Q: The target is a DUF3757 domain-containing protein from Pseudomonas, possibly a single domain of it: MTMEIKKVSAGIIAMLAVVGNAYATTMTCPAVASISQTKEGSGYAYVASAPDAKRWVGENPMAADDDLKKVHFKMASIQKEFVACDYEGKDDAAVRMSLKVMAKPVGKAWTGSICKNVSESVCTFE

The starting binder is a nanobody: QVQLVESGGGLVQPGRSLRLSCAASGYDEFREGSAWYRQAPGKQRELVASIKPRNTKLYADSVKGRFTISRDNGKNTVYLQMNSLKPEDTAVYYCNVLFIGYWGQGTQVTVSS

The two are predicted to dock like this:
Amino acid sequence: MTMEIKKVSAGIIAMLAVVGNAYATTMTCPAVASISQTKEGSGYAYVASAPDAKRWVGENPMAADDDLKKVHFKMASIQKEFVACDYEGKDDAAVRMSLKVMAKPVGKAWTGSICKNVSESVCTFE
Amino acid sequence: QVQLVESGGGLVQPGRSLRLSCAASGYDEFREGSAWYRQAPGKQRELVASIKPRNTKLYADSVKGRFTISRDNGKNTVYLQMNSLKPEDTAVYYCNVLFIGYWGQGTQVTVSS
Repeated sequence: MTMEIKKVSAGIIAMLAVVGNAYATTMTCPAVASISQTKEGSGYAYVASAPDAKRWVGENPMAADDDLKKVHFKMASIQKEFVACDYEGKDDAAVRMSLKVMAKPVGKAWTGSICKNVSESVCTFE
Repeated sequence: QVQLVESGGGLVQPGRSLRLSCAASGYDEFREGSAWYRQAPGKQRELVASIKPRNTKLYADSVKGRFTISRDNGKNTVYLQMNSLKPEDTAVYYCNVLFIGYWGQGTQVTVSS
């Protein structure tokens, strides 16, 4: 790409600016299928994509390589500076992911800052 | 705000015991598991012990048989009982909530004659 437009710096054209209106993005916890794992120490680290180039992250030093195949969404929790997502399954499999954002619950599925559901798509927040 | 507070460290002679405590507030961090780590000067932080929700426990080989991790769900507190302490156990000990990377400020354990 002729990105080196360095000269043109068109940049100036700030035009880039951009962007449309700033709307709050409605989010949910990541689906299990979207979570990636990487071996780390004696266990695993977990990552999933989030809006605005952010990432859900987690780690478990006791995790087995097949824990992700065993877990299902259990609940979302909104805290002051982050959201946590909990997944549990058989054989003591457990995954927790967090995203560092300040969020508010959206929708009727929440009891205070906790949303327990079989599907993460029900526990929405902004 | 979530906080983890470690306590119970100190200076002791080899062969003695200490009990470390980790108290949590602001979030039920121990429901999904907890761990103790330690970091000696100039070394990387290493896992010492961890406990899963169903009370499954894991220990580093260097402390197995001497250290015991336990949990008091009613007080959101995790303990590390450290027996038969050795100079090699000298380190800052940290409590961690598994899965989300939160660290406490640590408590110093020094074992020397």

Where do they meet?

A: All structures and outcomes here are computed, not measured, and numbering is sequential along each chain. The binder's CDR1 lies by target Q79, D86, E88 and R96, CDR2 by target M62 and D92, and CDR3 by target E59, P61, F82 and R96.

Q: What comes of G to A at position 26, I to A at 51, N to G at 96 and G to R at 101?

A: Computed binding goes down. Binder I51 only grazed target M62, binder G101 grazed target E59, and the other positions had no lasting contact. The variant has no reliable placement, and the old contacts don't explain why.

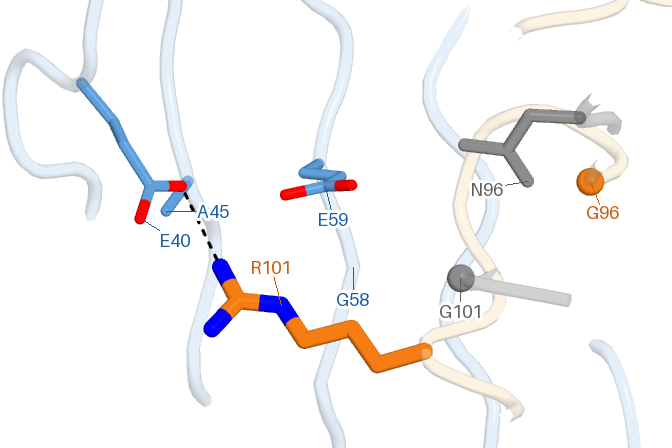
G to R at 101 and N to G at 96 near target G58 and E59, with old side chains gray, new ones orange and target residues blue. Only one of the repeated predictions is pictured each time, with dashes for its possible hydrogen bonds; the discussion ignores those that don't recur across predictions.

Q: And Y to R at position 27 with K to T at 52?

A: The pair is predicted to weaken binding. In CDR1, Y27 rested against target Q79; in CDR2, K52 lay along target M62 and D92. The model now cannot settle on a complex, and either substitution could be responsible.

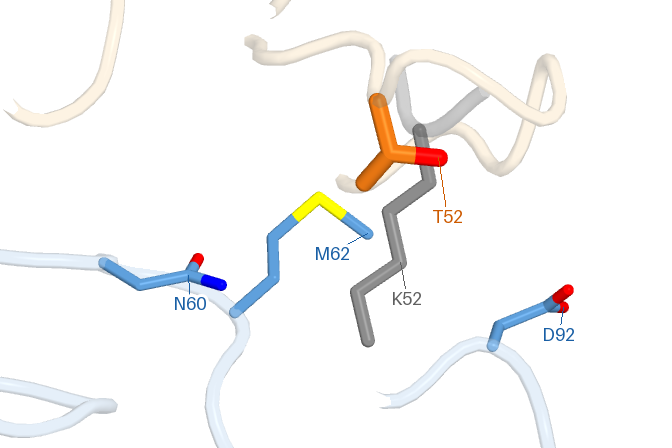
K to T at 52, near target M62 and D92.

Q: How about D to E at position 28, P to L at 53, L to I at 58 and Y to F at 102?

A: A predicted loss. Binder L58 and Y102 leaned on target M62 and F82 respectively, while binder D28 and P53 were marginal. Though mostly conservative, these substitutions together leave the docking uncertain.

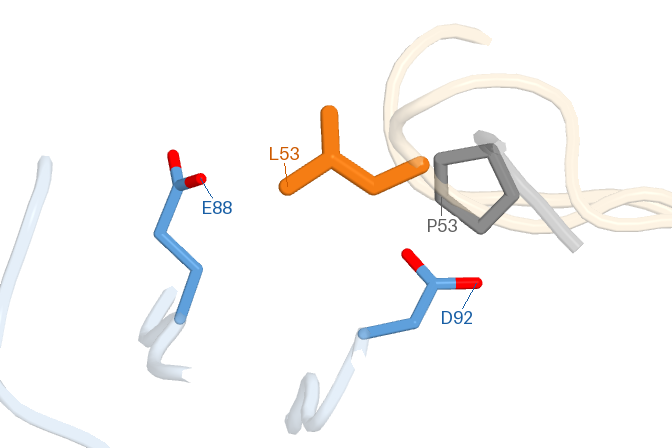
P to L at 53, near target E88 and D92.

Q: What does F to S at position 99 do?

A: It is predicted to weaken binding, so the starting design stays. This CDR3 residue pressed against target R96 and shared a backbone hydrogen bond with target E59. No dependable arrangement emerges with serine, which could make that bond too, so the missing ring probably matters.

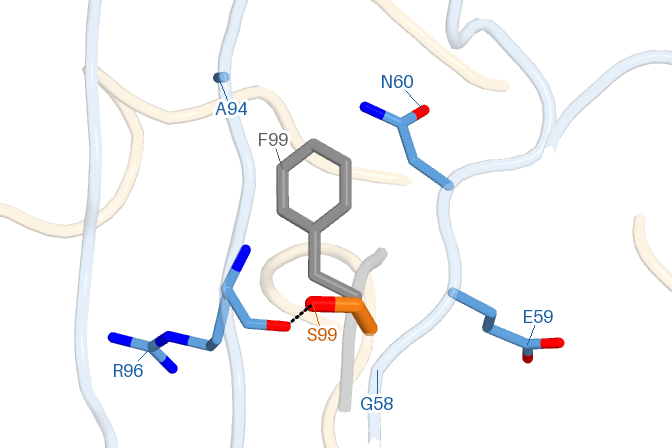
F to S at 99, near target E59 and R96.

Q: What about E to F at position 32 with I to D at 100?

A: Computed binding goes up, making this the best design so far. In CDR1, E32 put a negative charge beside the target's acidic D86 and E88. F32 instead lies against both, plus target A94 and R96, plausibly replacing repulsion with packing. In CDR3, D100 trades target F82 and R96 for V57, uncomfortably near the target's acidic E59. Binder V97 also gains a backbone hydrogen bond to target R96. Neither substitution can be credited separately.

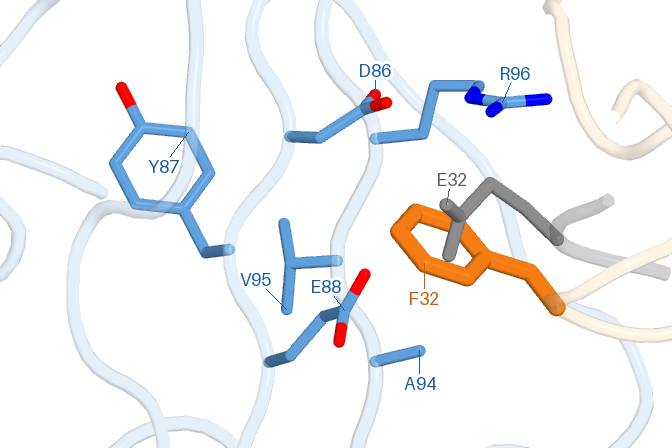
E to F at 32, near target D86, E88, A94 and R96.

Q: And F to R at position 32?

A: That brings a predicted loss. Arginine might seem suited to target D86 and E88, but the binder no longer docks convincingly. Repulsion from target R96, or loss of the ring's packing, could explain it.

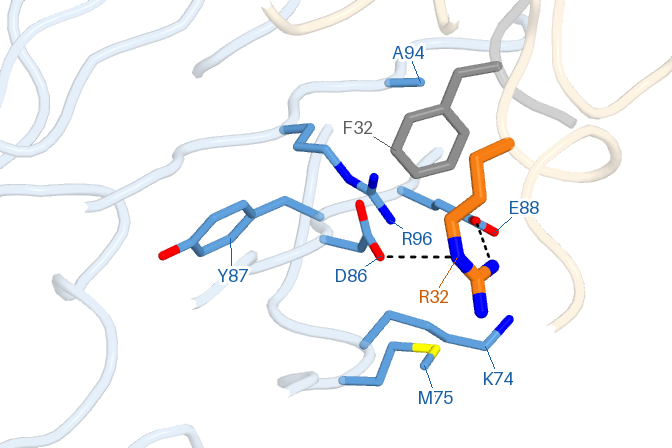
F to R at 32, near target D86, E88 and R96.

Q: What follows from F to N at position 30?

A: It is predicted to strengthen binding and joins the best design so far. Neither side chain at this CDR1 position steadily touches the target, so the effect is probably indirect. Binder Y27 now reaches target R96, binder F32 reaches target V95, and binder V2 meets target F82, though binder E29 loses a backbone hydrogen bond to target R96.

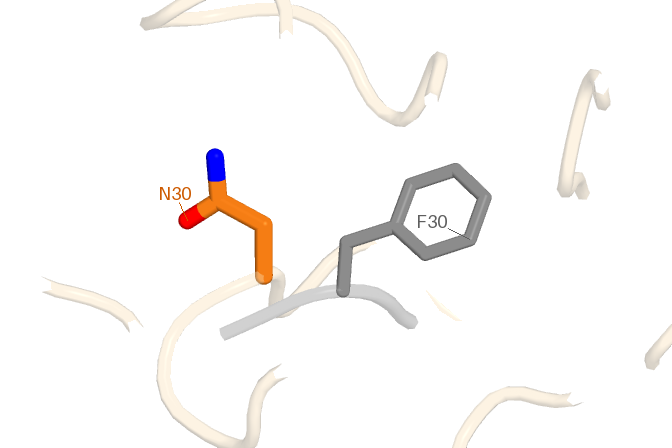
F to N at 30, with no target residue close enough to draw.

Q: How does F to R at position 32 fare with K to E at 52?

A: Computed binding drops sharply, and no trustworthy complex forms. The binder gives up the ring contacting target A94, V95 and R96, and puts an acid where its lysine met target D92, presumably inviting repulsion.

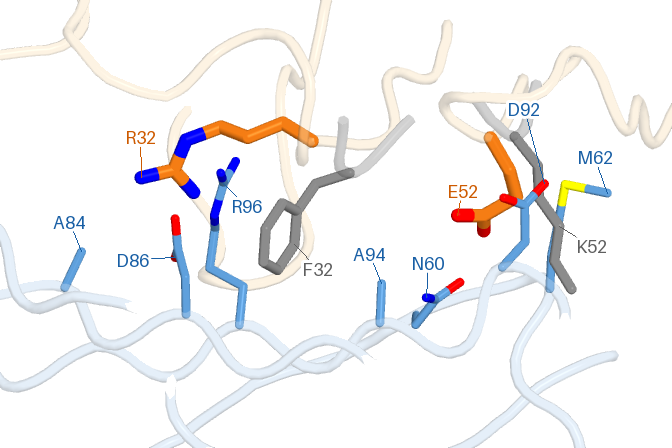
F to R at 32 and K to E at 52, laid onto the earlier design's pose near target M62, D92 and R96.

Q: What about F to V at position 32, R to Y at 54, L to I at 98 and Y to F at 102?

A: A large predicted loss, with the placement unresolved. Valine is much smaller than binder F32, and tyrosine cannot reproduce binder R54's salt bridge to target D92. Binder L98 was peripheral, and binder Y102 touched target F82. The blame cannot be divided.

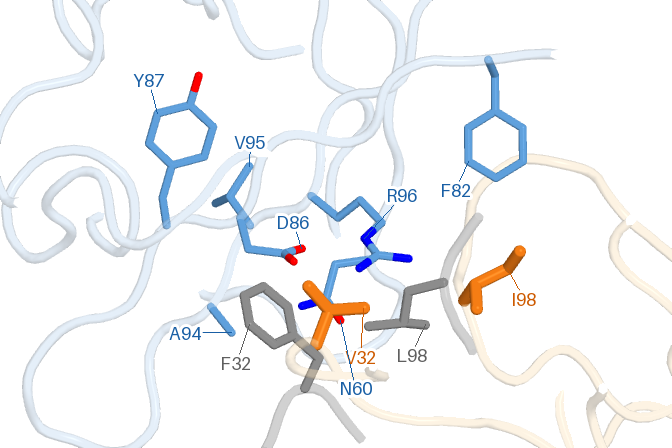
F to V at 32 and L to I at 98, near target N60, V95 and R96.

Q: And G to P at position 101?

A: This is predicted to weaken binding. The CDR3 glycine had no steady contact, whereas proline touches target F82, S98 and K100. However, binder Q1 and V2 lose hydrogen bonds to target K80 and Q79, and V2 leaves target F82. Proline may gain its place at the N-terminus's expense.

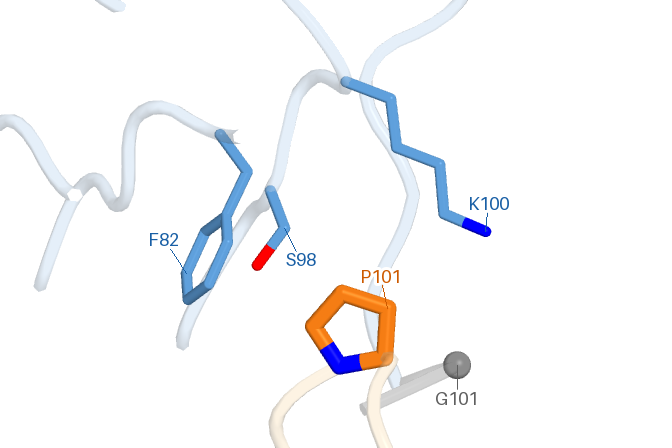
G to P at 101, near target F82, S98 and K100.

Q: What happens with L to K at position 58?

A: Computed binding falls. The CDR2 lysine keeps leucine's contact with target M62 and adds hydrogen bonds to target S42 and the P61 backbone. But binder R54 loses its salt bridge to target D92, and binder V2 its bond to target Q79. The new bonds apparently don't compensate.

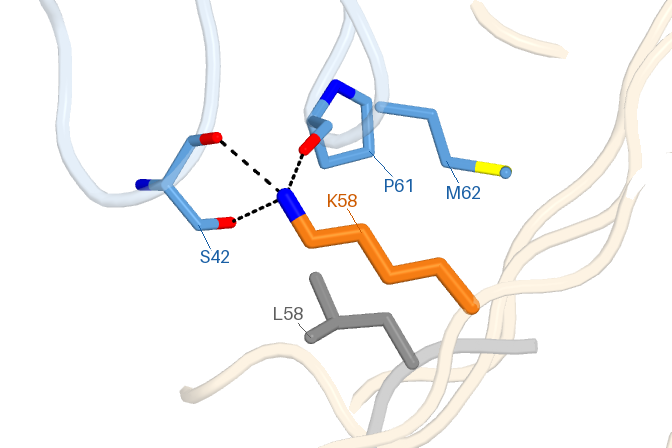
L to K at 58, near target S42, P61 and M62.

Q: How about S to L at position 50, K to I at 52, L to N at 58 and F to Y at 99?

A: They are predicted to weaken binding greatly. Binder positions 50, 52 and 58 all bordered target M62, and binder F99 lay against target F82, A84 and R96. With both patches altered, the model finds no clear fit, and no single cause stands out.

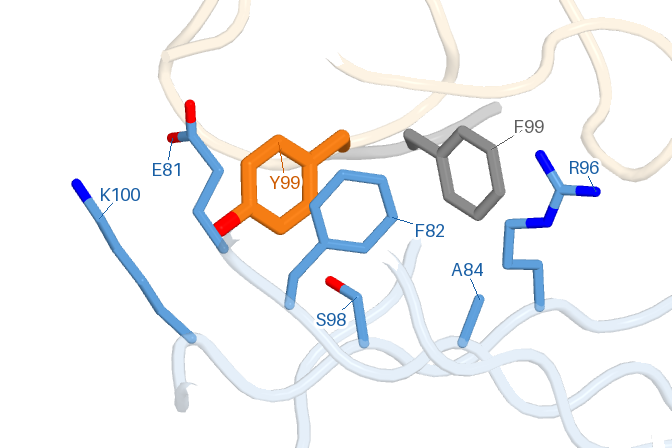
F to Y at 99, near target F82, A84 and R96.

Q: And K to S at position 52?

A: The result is a predicted loss. The binder's serine still touches target M62 and hydrogen-bonds to target D92. Lysine's length and positive charge probably suit that acidic neighbor better.

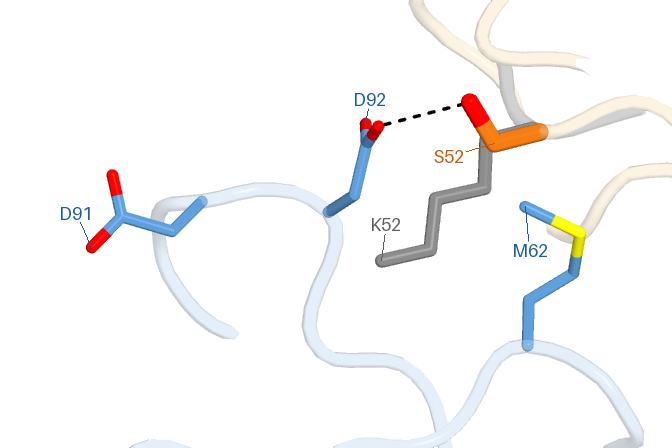
K to S at 52, near target M62 and D92.

Q: What about L to K at position 58 with L to N at 98?

A: Computed binding goes down steeply. Binder K58 keeps target M62 and hydrogen-bonds to the target's S42 backbone. In CDR3, L98 brushed target E59, N60, P61 and R96, while N98 brushes only R96. Since K58 alone cost less, the leucine may matter more than its light contacts suggest.

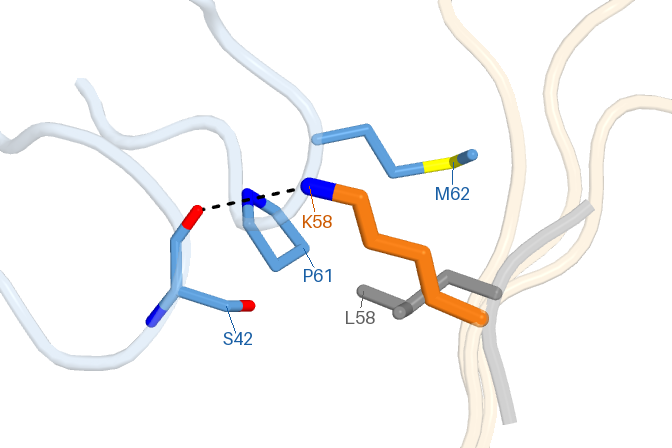
L to K at 58, near target S42, P61 and M62.

Q: What does F to R at position 32 do alone, now that the binder has N30?

A: It gives a large predicted loss. The ring spanned target D86 to E88 and A94 to R96, and arginine again leaves the complex undefined. This substitution alone could therefore account for the earlier result with E at binder position 52.

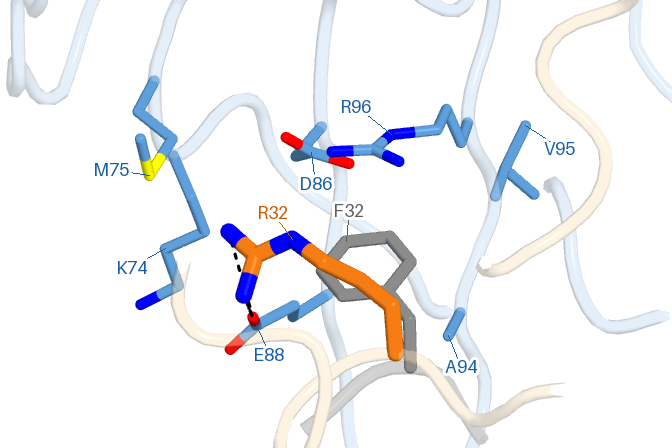
F to R at 32, near target D86, E88, V95 and R96.

Q: And G to V at position 33, P to R at 53, R to S at 54 and T to S at 56?

A: A predicted gain, and all are kept. In CDR1, V33 adds a nonpolar contact with target P61 that glycine lacked. In CDR2, R53 forms a salt bridge with target E88, where proline touched target D92. Binder S54 hydrogen-bonds to D92, and binder K52 takes over the salt bridge from R54. Binder S56 loosens the contact with target M62. The charges seem better placed, though no substitution is isolated.

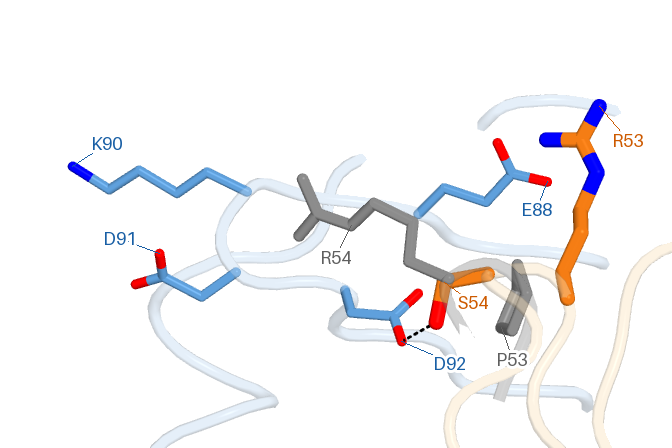
R to S at 54 and P to R at 53, near target E88 and D92.

Q: Which design is best overall?

A: The last, with a confidently modelled interface and a large predicted gain over the start. It carries N30, F32, V33, R53, S54, S56 and D100: QVQLVESGGGLVQPGRSLRLSCAASGYDENRFVSAWYRQAPGKQRELVASIKRSNSKLYADSVKGRFTISRDNGKNTVYLQMNSLKPEDTAVYYCNVLFDGYWGQGTQVTVSS

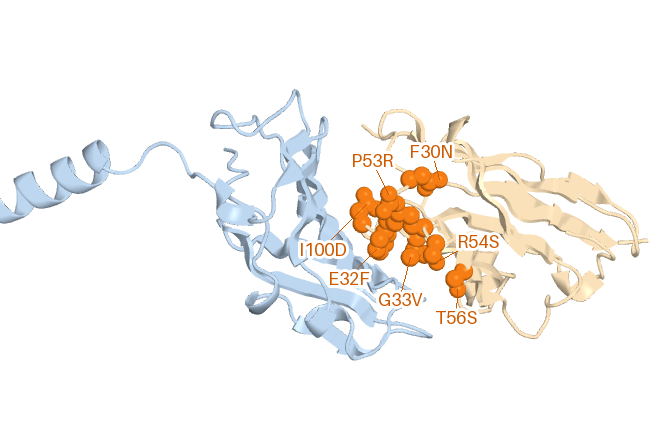
The final complex, target pale blue and binder pale orange, with side chains that differ from the start as orange spheres.

Q: What does this target want from a binder?

A: The predictions favor an aromatic ring at binder position 32, against target A94, V95 and R96, and positive side chains at binder 52 and 53, facing target D92 and E88. They favor nonpolar contacts around target P61 and M62, supplied by binder V33, L58 and F99, and asparagine over phenylalanine at binder 30. Support for V33 and R53 comes only from a combined change.

They disfavor arginine at binder 32, serine at 52 or 99, lysine at 58 and proline at 101, and probably an acid at 32. Added hydrogen bonds or contacts need not raise predicted binding when existing ones are lost.